The target is the ribonuclease VapC.

Target sequence: MIVVNTNVIFEMMREDPDPAVLAWAATAGRLHTTSITLAEVEYGIARLPAGRRRDLLAATAAEVFGDFQDVILPFETRAARRYGTIVADSEASGHPIAMADAQIAAVCAAREAILATRNTSDFTGTGIELVNPWQAPPR

Starting binder sequence: MEEIIKLIKKVKKKFKKFIKEVYGPDIDDDDINFDDLSNSEYGLDFYIFIQKLLFSLNILNAKLQ

Computed backbone of the complex, before any changes:
Amino acid sequence: MIVVNTNVIFEMMREDPDPAVLAWAATAGRLHTTSITLAEVEYGIARLPAGRRRDLLAATAAEVFGDFQDVILPFETRAARRYGTIVADSEASGHPIAMADAQIAAVCAAREAILATRNTSDFTGTGIELVNPWQAPPR
Amino acid sequence: MEEIIKLIKKVKKKFKKFIKEVYGPDIDDDDINFDDLSNSEYGLDFYIFIQKLLFSLNILNAKLQ
């Protein structure tokens, strides 16, 4: 089970994406995201002034996330139990972690998922399995 | 690989169309540089649209097996 950090998907959308990332994506299998990403999207939309942009973005988000609920991994009670330990252990090891990153790591830990990210150092001390698609050998 | 590149191009085209719908038809396609979008005024719009690519990749990879 693979959870993808948005920086991986962002690379694929660049003007000249790294061929290693494209090759990795072609062979990685089924890709997942988390409800933390959904929460960030919903928060961003809710902050917008009432108007056309907010309405169109809300409709787009509802369509995109509504159609693919099976690959949106929840932050639920198993993840919540892992979150506290992840944050405490990361702080104790000298690698402070942002709250959203710790929540994503907790979801990965609860589901025994691999996190794909460019910034594997941001997750040092979390104990989750990581892959960097820029450096992953093709399978 | 050609299929993934085609898919990315389709998602980019949909994004450009969406930006013109939201911000008006006067937006120049050359002002939409995908290397700079996450730090631009279109950052949230882009963040939502890259999720569309993720889900479309799952559909494509299922077909290639």
């Amino acid at each position: 089970m693979i959870v993808v950090n948005t920086n991986v998907i962002f690379e694929m959308m660049r003007e000249d994406p790294d061929p290693a990332v494209l090759a990795w994506a072609a062979t990685a299998g089924r890709l997942h995201t988390t409800s933390i990403t959904l929460a960030e999207v919903e928060y961003g939309i809710a902050r917008l002034p009432a108007g056309r942009r907010r309405d169109l973005l809300a409709a787009t988000a509802a369509e995109v996330f509504g159609d693919f609920q099976d690959v949106i991994l929840p932050f639920e009670t198993r993840a919540a139990r892992r979150y506290g330990t992840i944050v405490a252990d990361s702080e104790a090891s000298g690698h402070p972690i942002a709250m959203a990153d710790a929540q994503i790591a907790a979801v990965c830990a609860a589901r025994e998922a691999i996190l794909a990210t460019r910034n594997t150092s941001d997750f040092t001390g979390t104990g989750i399995e990581l892959v960097n698609p820029w450096q992953a050998p093709p399978r | 690989m050609e299929e993934i590149i085609k898919l990315i191009k389709k998602v980019k085209k949909k994004f450009k169309k969406f930006i013109k719908e939201v911000y008006g038809p006067d937006i120049d396609d050359d002002d939409i540089n995908f290397d700079d979008l996450s730090n631009s005024e279109y950052g949230l719009d882009f963040y939502i649209f890259i999720q569309k690519l993720l889900f479309s990749l799952n559909i494509l990879n299922a077909k290639l097996q």

All structures and binding outcomes here are computed, not measured.

For binding to the target, is the binder's E21K variant predicted to be an upgrade or a downgrade? Neither; it is a sideways move, and the starting design stays. Binder E21 forms a salt bridge with target R52. Lysine loses it but keeps the backbone hydrogen bond to R52 and the contact with target L56, which suggests that the charge pairing adds little.

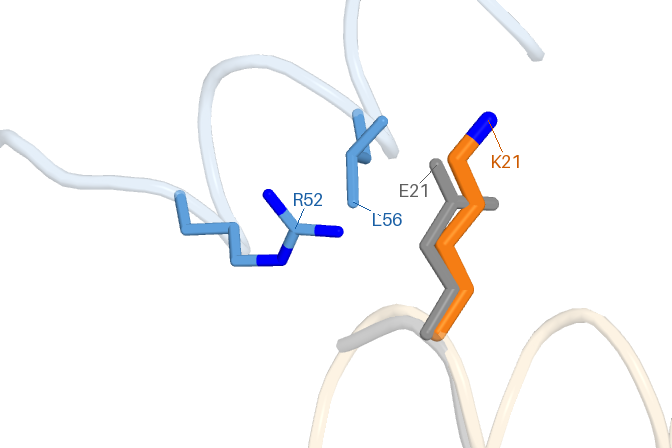
E21K beside target R52 and L56, with the old side chain gray, the new one orange and target residues blue. The close-ups each come from a single predicted structure, whose polar contacts are dashed; the text counts only contacts that most of the models share.

What's the predicted verdict on I50L? Favourable: binding improves, and the mutation is kept. In the binder's second helix, isoleucine touches target T6 and I9, while leucine also reaches F10 and M13. Moving the branch point outward probably fits this largely hydrophobic patch better. Nearby, binder Q51 gains target T37, and binder I48 loses target I45 and T60.

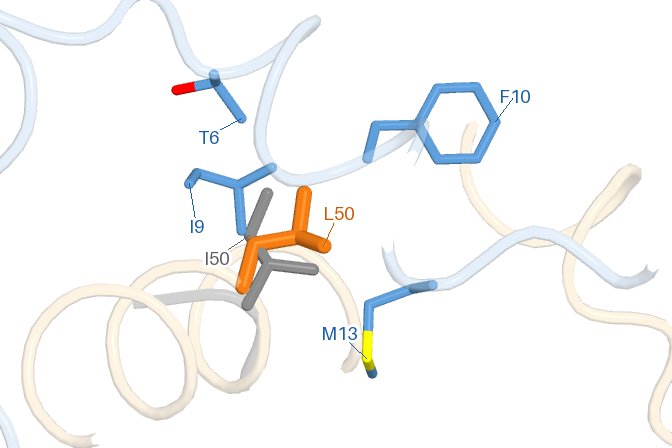
I50L with target T6, I9, F10 and M13.

Is Y47F predicted to improve on the best design so far? No, it is roughly equal, so tyrosine stays. Removing the hydroxyl from this second-helix residue costs a hydrogen bond to target E40, but the ring still lies against target T6, T37 and V41. That bond appears dispensable.

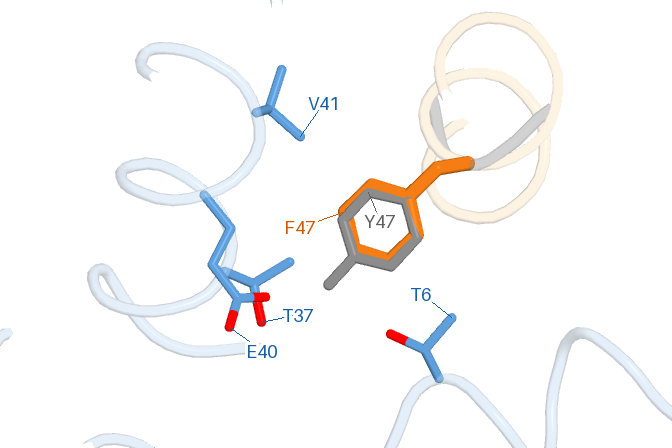
Y47F with target T6, T37, E40 and V41.

Does F46L/L53I/L54F show enhanced predicted affinity over the best design so far? No, it is greatly diminished, and these second-helix mutations are dropped. Binder position 46 keeps target F10 but loses M13, while position 53 retains target I9 and M13. Binder F54 adds target H32, T33 and V71 to I9 and L31, so touching more residues is no guarantee of a gain. Losing the ring at 46 or crowding at 54 could be responsible; the trial cannot separate them.

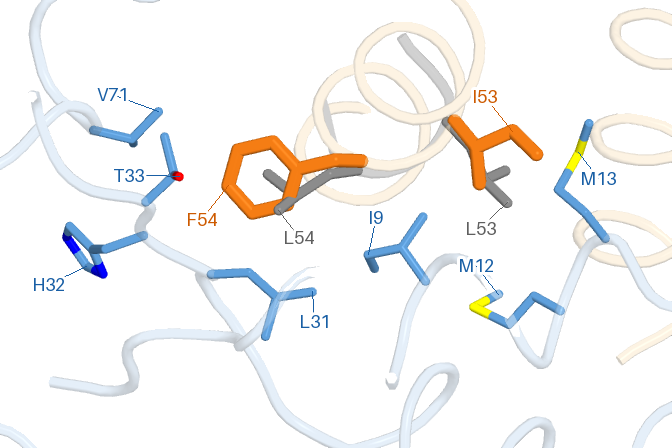
L54F and L53I with target I9, M13, L31, H32, T33 and V71.

Is D45L/K52Y a predicted upgrade or downgrade for binding? An upgrade, and both second-helix mutations carry forward. Position 45 gives up a salt bridge with target R53 and stays against target L57, while tyrosine at 52 meets target V64 as lysine did. Uncharged side chains plausibly suit these hydrophobic partners better, though neither mutation can be credited alone. Binder F18 also shifts from target L56 and L57 to T60.

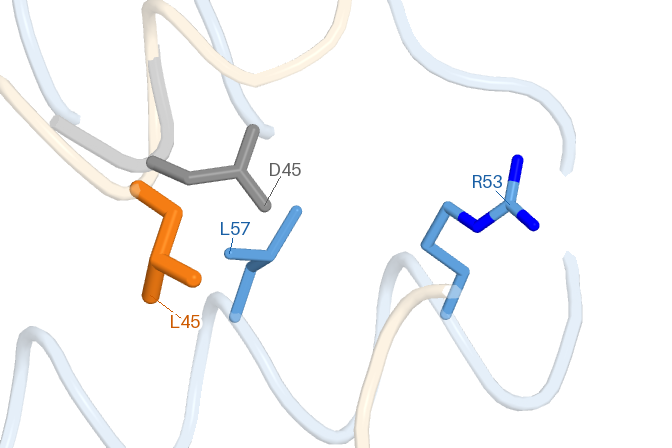
D45L with target R53 and L57.

What's the verdict on F49L/N58V? Unfavourable, with weaker predicted binding, so neither is kept. Binder F49 only grazes target T60, and leucine there has no lasting contact. Farther along the second helix, N58 rests against target R30 and L31 and hydrogen-bonds to the L31 backbone. Valine, having no polar side-chain group, keeps just the packing against L31, which may account for the decline.

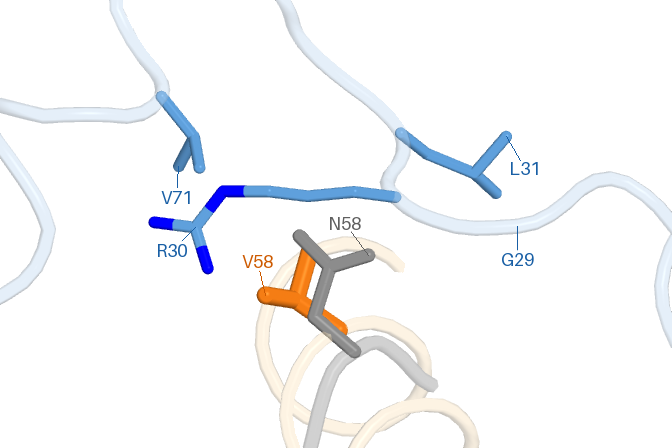
N58V with target G29, R30, L31 and V71.

Is L44Y expected to be an improvement on the best design so far? No, it is a step backward, and leucine stays. Early in the second helix, binder L44 nestles against target G44 and I45. Tyrosine trades I45 for target L48 and hydrogen-bonds to target R47, while binder I48 loses target V41. The bulkier ring may disturb packing that is worth more than the new bond.

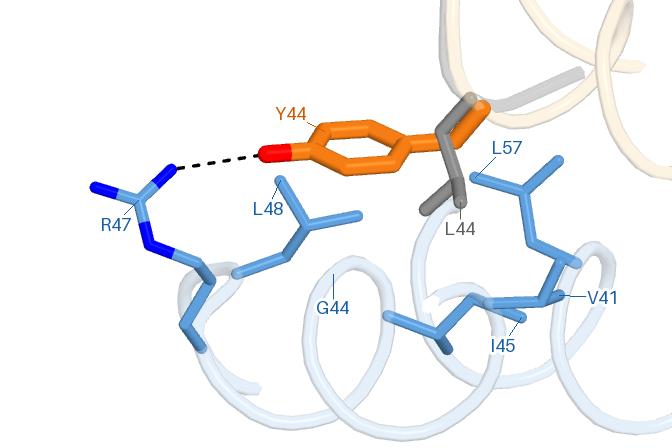
L44Y with target V41, G44, I45, R47 and L48.

Does E21K/S38K/Q51Y enhance computed affinity over the best design so far? Yes, it does, and all three are adopted. Binder position 21 keeps its backbone bond to target R52, and loop position 38 still only brushes target F10. The clearest change is in the second helix: binder Q51 touches target T37 and F65, whereas tyrosine also reaches target I9 and T33 and hydrogen-bonds to T6 and T37. A ring tipped with a hydroxyl suits this mix of hydrophobic residues and threonines, making Q51Y the likeliest contributor, although it is not tested alone.

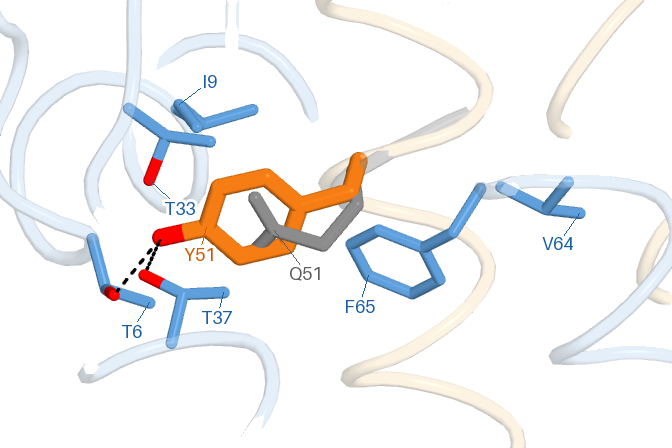
Q51Y with target T6, I9, T33, T37 and F65.

For modelled binding, is L45Y/F46L/I48V an upgrade or a downgrade? A large downgrade, and the set is discarded. Binder position 45 still meets target L57, but leucine at 46 again loses target M13. The shorter valine at 48 keeps target A61 and V64 and picks up L57, while giving up V41 and T60. Thinner hydrophobic packing along the second helix is a plausible cause.

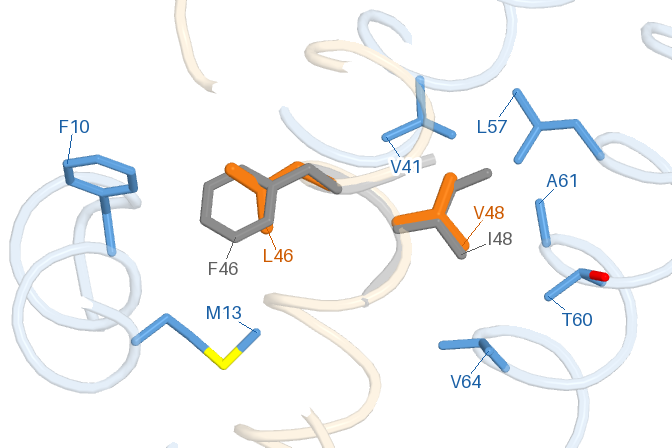
I48V and F46L with target F10, M13, V41, L57, T60, A61 and V64.

What's the computed verdict on N33H/Y47S? Unfavourable: binding weakens, and both are left behind. Binder loop position 33 makes only glancing contact with target E15 in either form. Serine at 47, however, loses the packing against target T6, T37 and V41 along with the bond to E40. Since Y47F shed that bond with little effect, the missing ring is the probable cause.

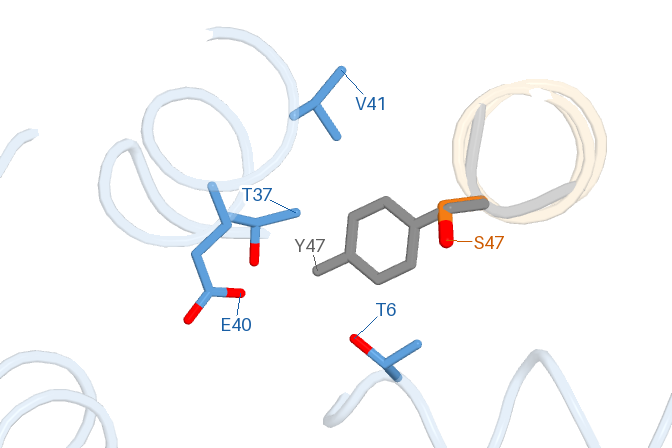
Y47S with target T6, T37, E40 and V41.

Is M1I predicted to bind better than the best design so far? No, it is a step backward, so methionine remains. At the binder's N-terminus, both side chains touch target L22 and A23, and the contacts do not explain the difference.

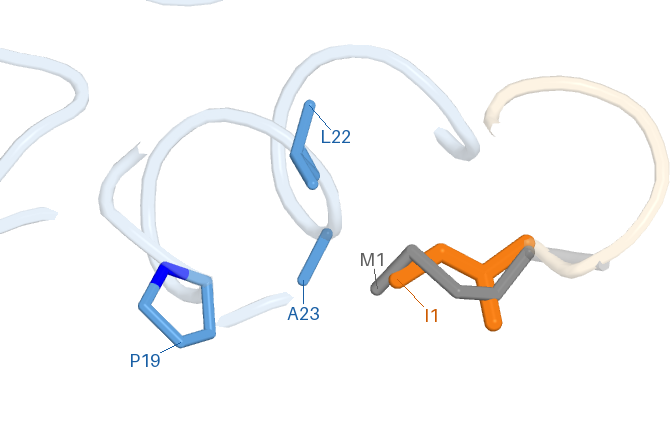
M1I with target P19, L22 and A23.

Does F46R/N58W show enhanced modelled affinity over the best design so far? No, it is sharply diminished, and neither is retained. Arginine at binder position 46 loses target M13 and places a charge beside the hydrophobic target F10. Tryptophan at 58 keeps target R30 and reaches V71, but loses both the packing and the backbone bond with L31. Binder F34 also lets go of target E15. Either mutation could be costly, since each removes a contact also lost in earlier setbacks.

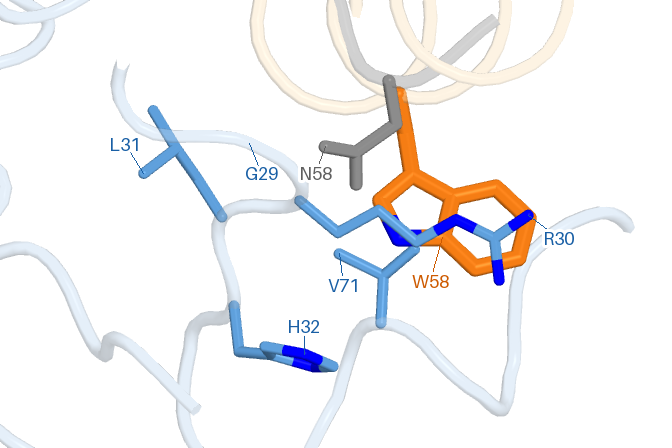
N58W with target R30, L31 and V71.

Is L50F/L54R/I59L expected to be an upgrade or a downgrade for binding? A large downgrade, so all three second-helix mutations are dropped. Binder F50 adds target T6, while position 59 loses its hold on target F68. Binder L54 sits among target V4, I9 and L31; arginine instead hydrogen-bonds to the V4 backbone and touches target I9 and T33. A charge in such a hydrophobic spot may be expensive. Binder Y47 and Y51 also lose their respective bonds to target E40 and T6, so the cause may be shared.

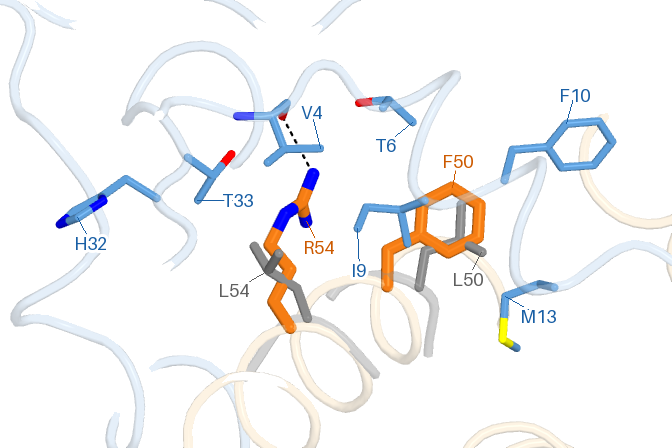
L54R and L50F with target V4, T6, I9, F10, M13 and T33.

What's the verdict on K12F? Strongly unfavourable, with much weaker predicted binding, and lysine stays. From the first helix, binder K12 lies against target M13 and hydrogen-bonds to the backbone of target M13 and R14. Phenylalanine preserves the packing, but its ring cannot donate those bonds. Binder F34 and D35 also lose their hydrogen bonds to target E15, suggesting that the lysine steadies a wider polar network.

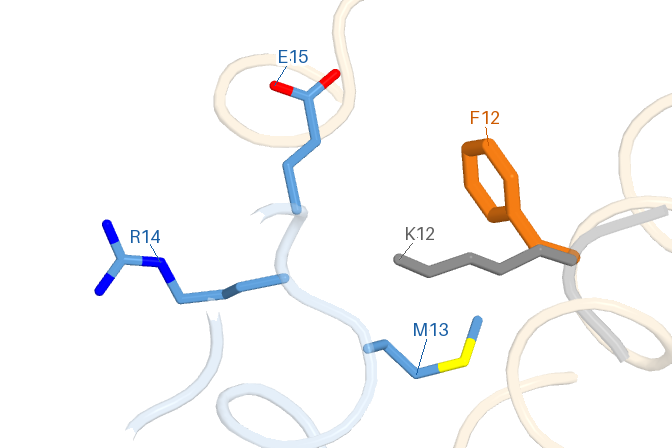
K12F with target M13, R14 and E15.

Is F34V a predicted improvement on the best design so far? No, it is a long step backward and is not kept. In the loop between the binder's helices, F34 spans target M13, R14 and E15, and its backbone hydrogen-bonds to E15. Valine touches only M13. Because even the backbone bond disappears, the large ring probably helps position the loop as well as covering the target's surface.

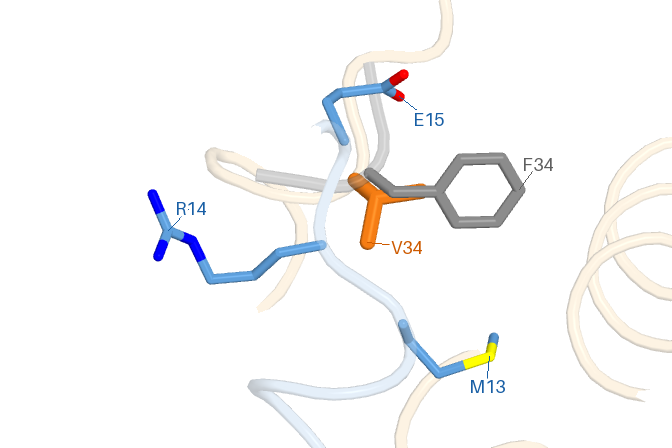
F34V with target M13, R14 and E15.

Does D35Q show enhanced predicted affinity over the best design so far? No, it is diminished, and aspartate stays. This binder loop residue sits against target R14 and E15, forming a salt bridge with R14 and a hydrogen bond to the E15 backbone. The longer, neutral glutamine makes only a hydrogen bond to R14, and binder F34 loses target E15 too. Both charge and short reach may matter here.

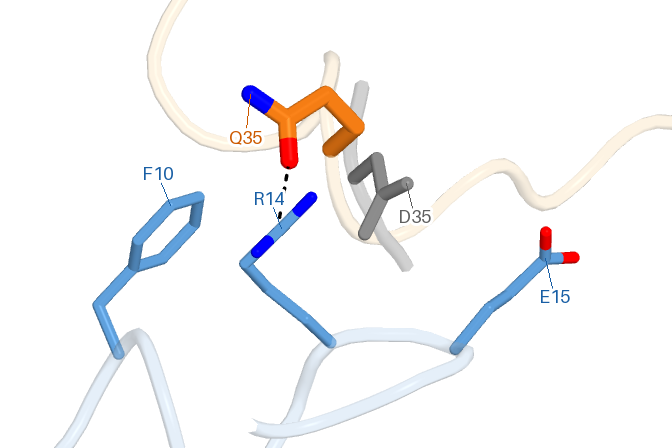
D35Q with target F10, R14 and E15.

The best design overall carries E21K/S38K/D45L/I50L/Q51Y/K52Y. It is predicted to bind far better than the starting design, and its interface is modelled with confidence.

Final binder sequence: MEEIIKLIKKVKKKFKKFIKKVYGPDIDDDDINFDDLKNSEYGLLFYIFLYYLLFSLNILNAKLQ

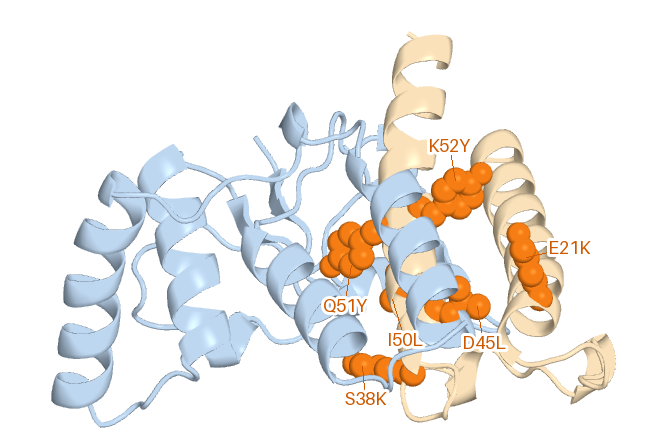
The final complex, with the target pale blue, the binder pale orange and side chains that differ from the start as orange spheres.

Against VapC, the predictions favour a binder whose second helix offers a closely fitted, mostly hydrophobic face. That means leucine at 44 and 50, and an aromatic ring at 47, where the hydroxyl is optional. With less certainty, because they were changed in groups, the predictions also favour binder F46 against target F10 and M13, Y51 bonded to target T6 and T37, aliphatic I48 and L54, uncharged L45 and Y52, and a polar N58 reaching the backbone of target L31.

Outside that helix, they favour methionine at binder position 1 and a grip on target M13, R14 and E15 made by the hydrogen-bond donor K12, the large ring of F34 and the short, acidic D35. The salt bridge to target R14 appears worth keeping, whereas those to target R52 and R53 seem expendable. The changes to avoid, as predicted, are shrinking the binder's rings at 34, 46 or 47, adding bulk at 44 or 54, putting charge at 46 or 54, and replacing the side chains that bond to the target's backbone with hydrophobic ones.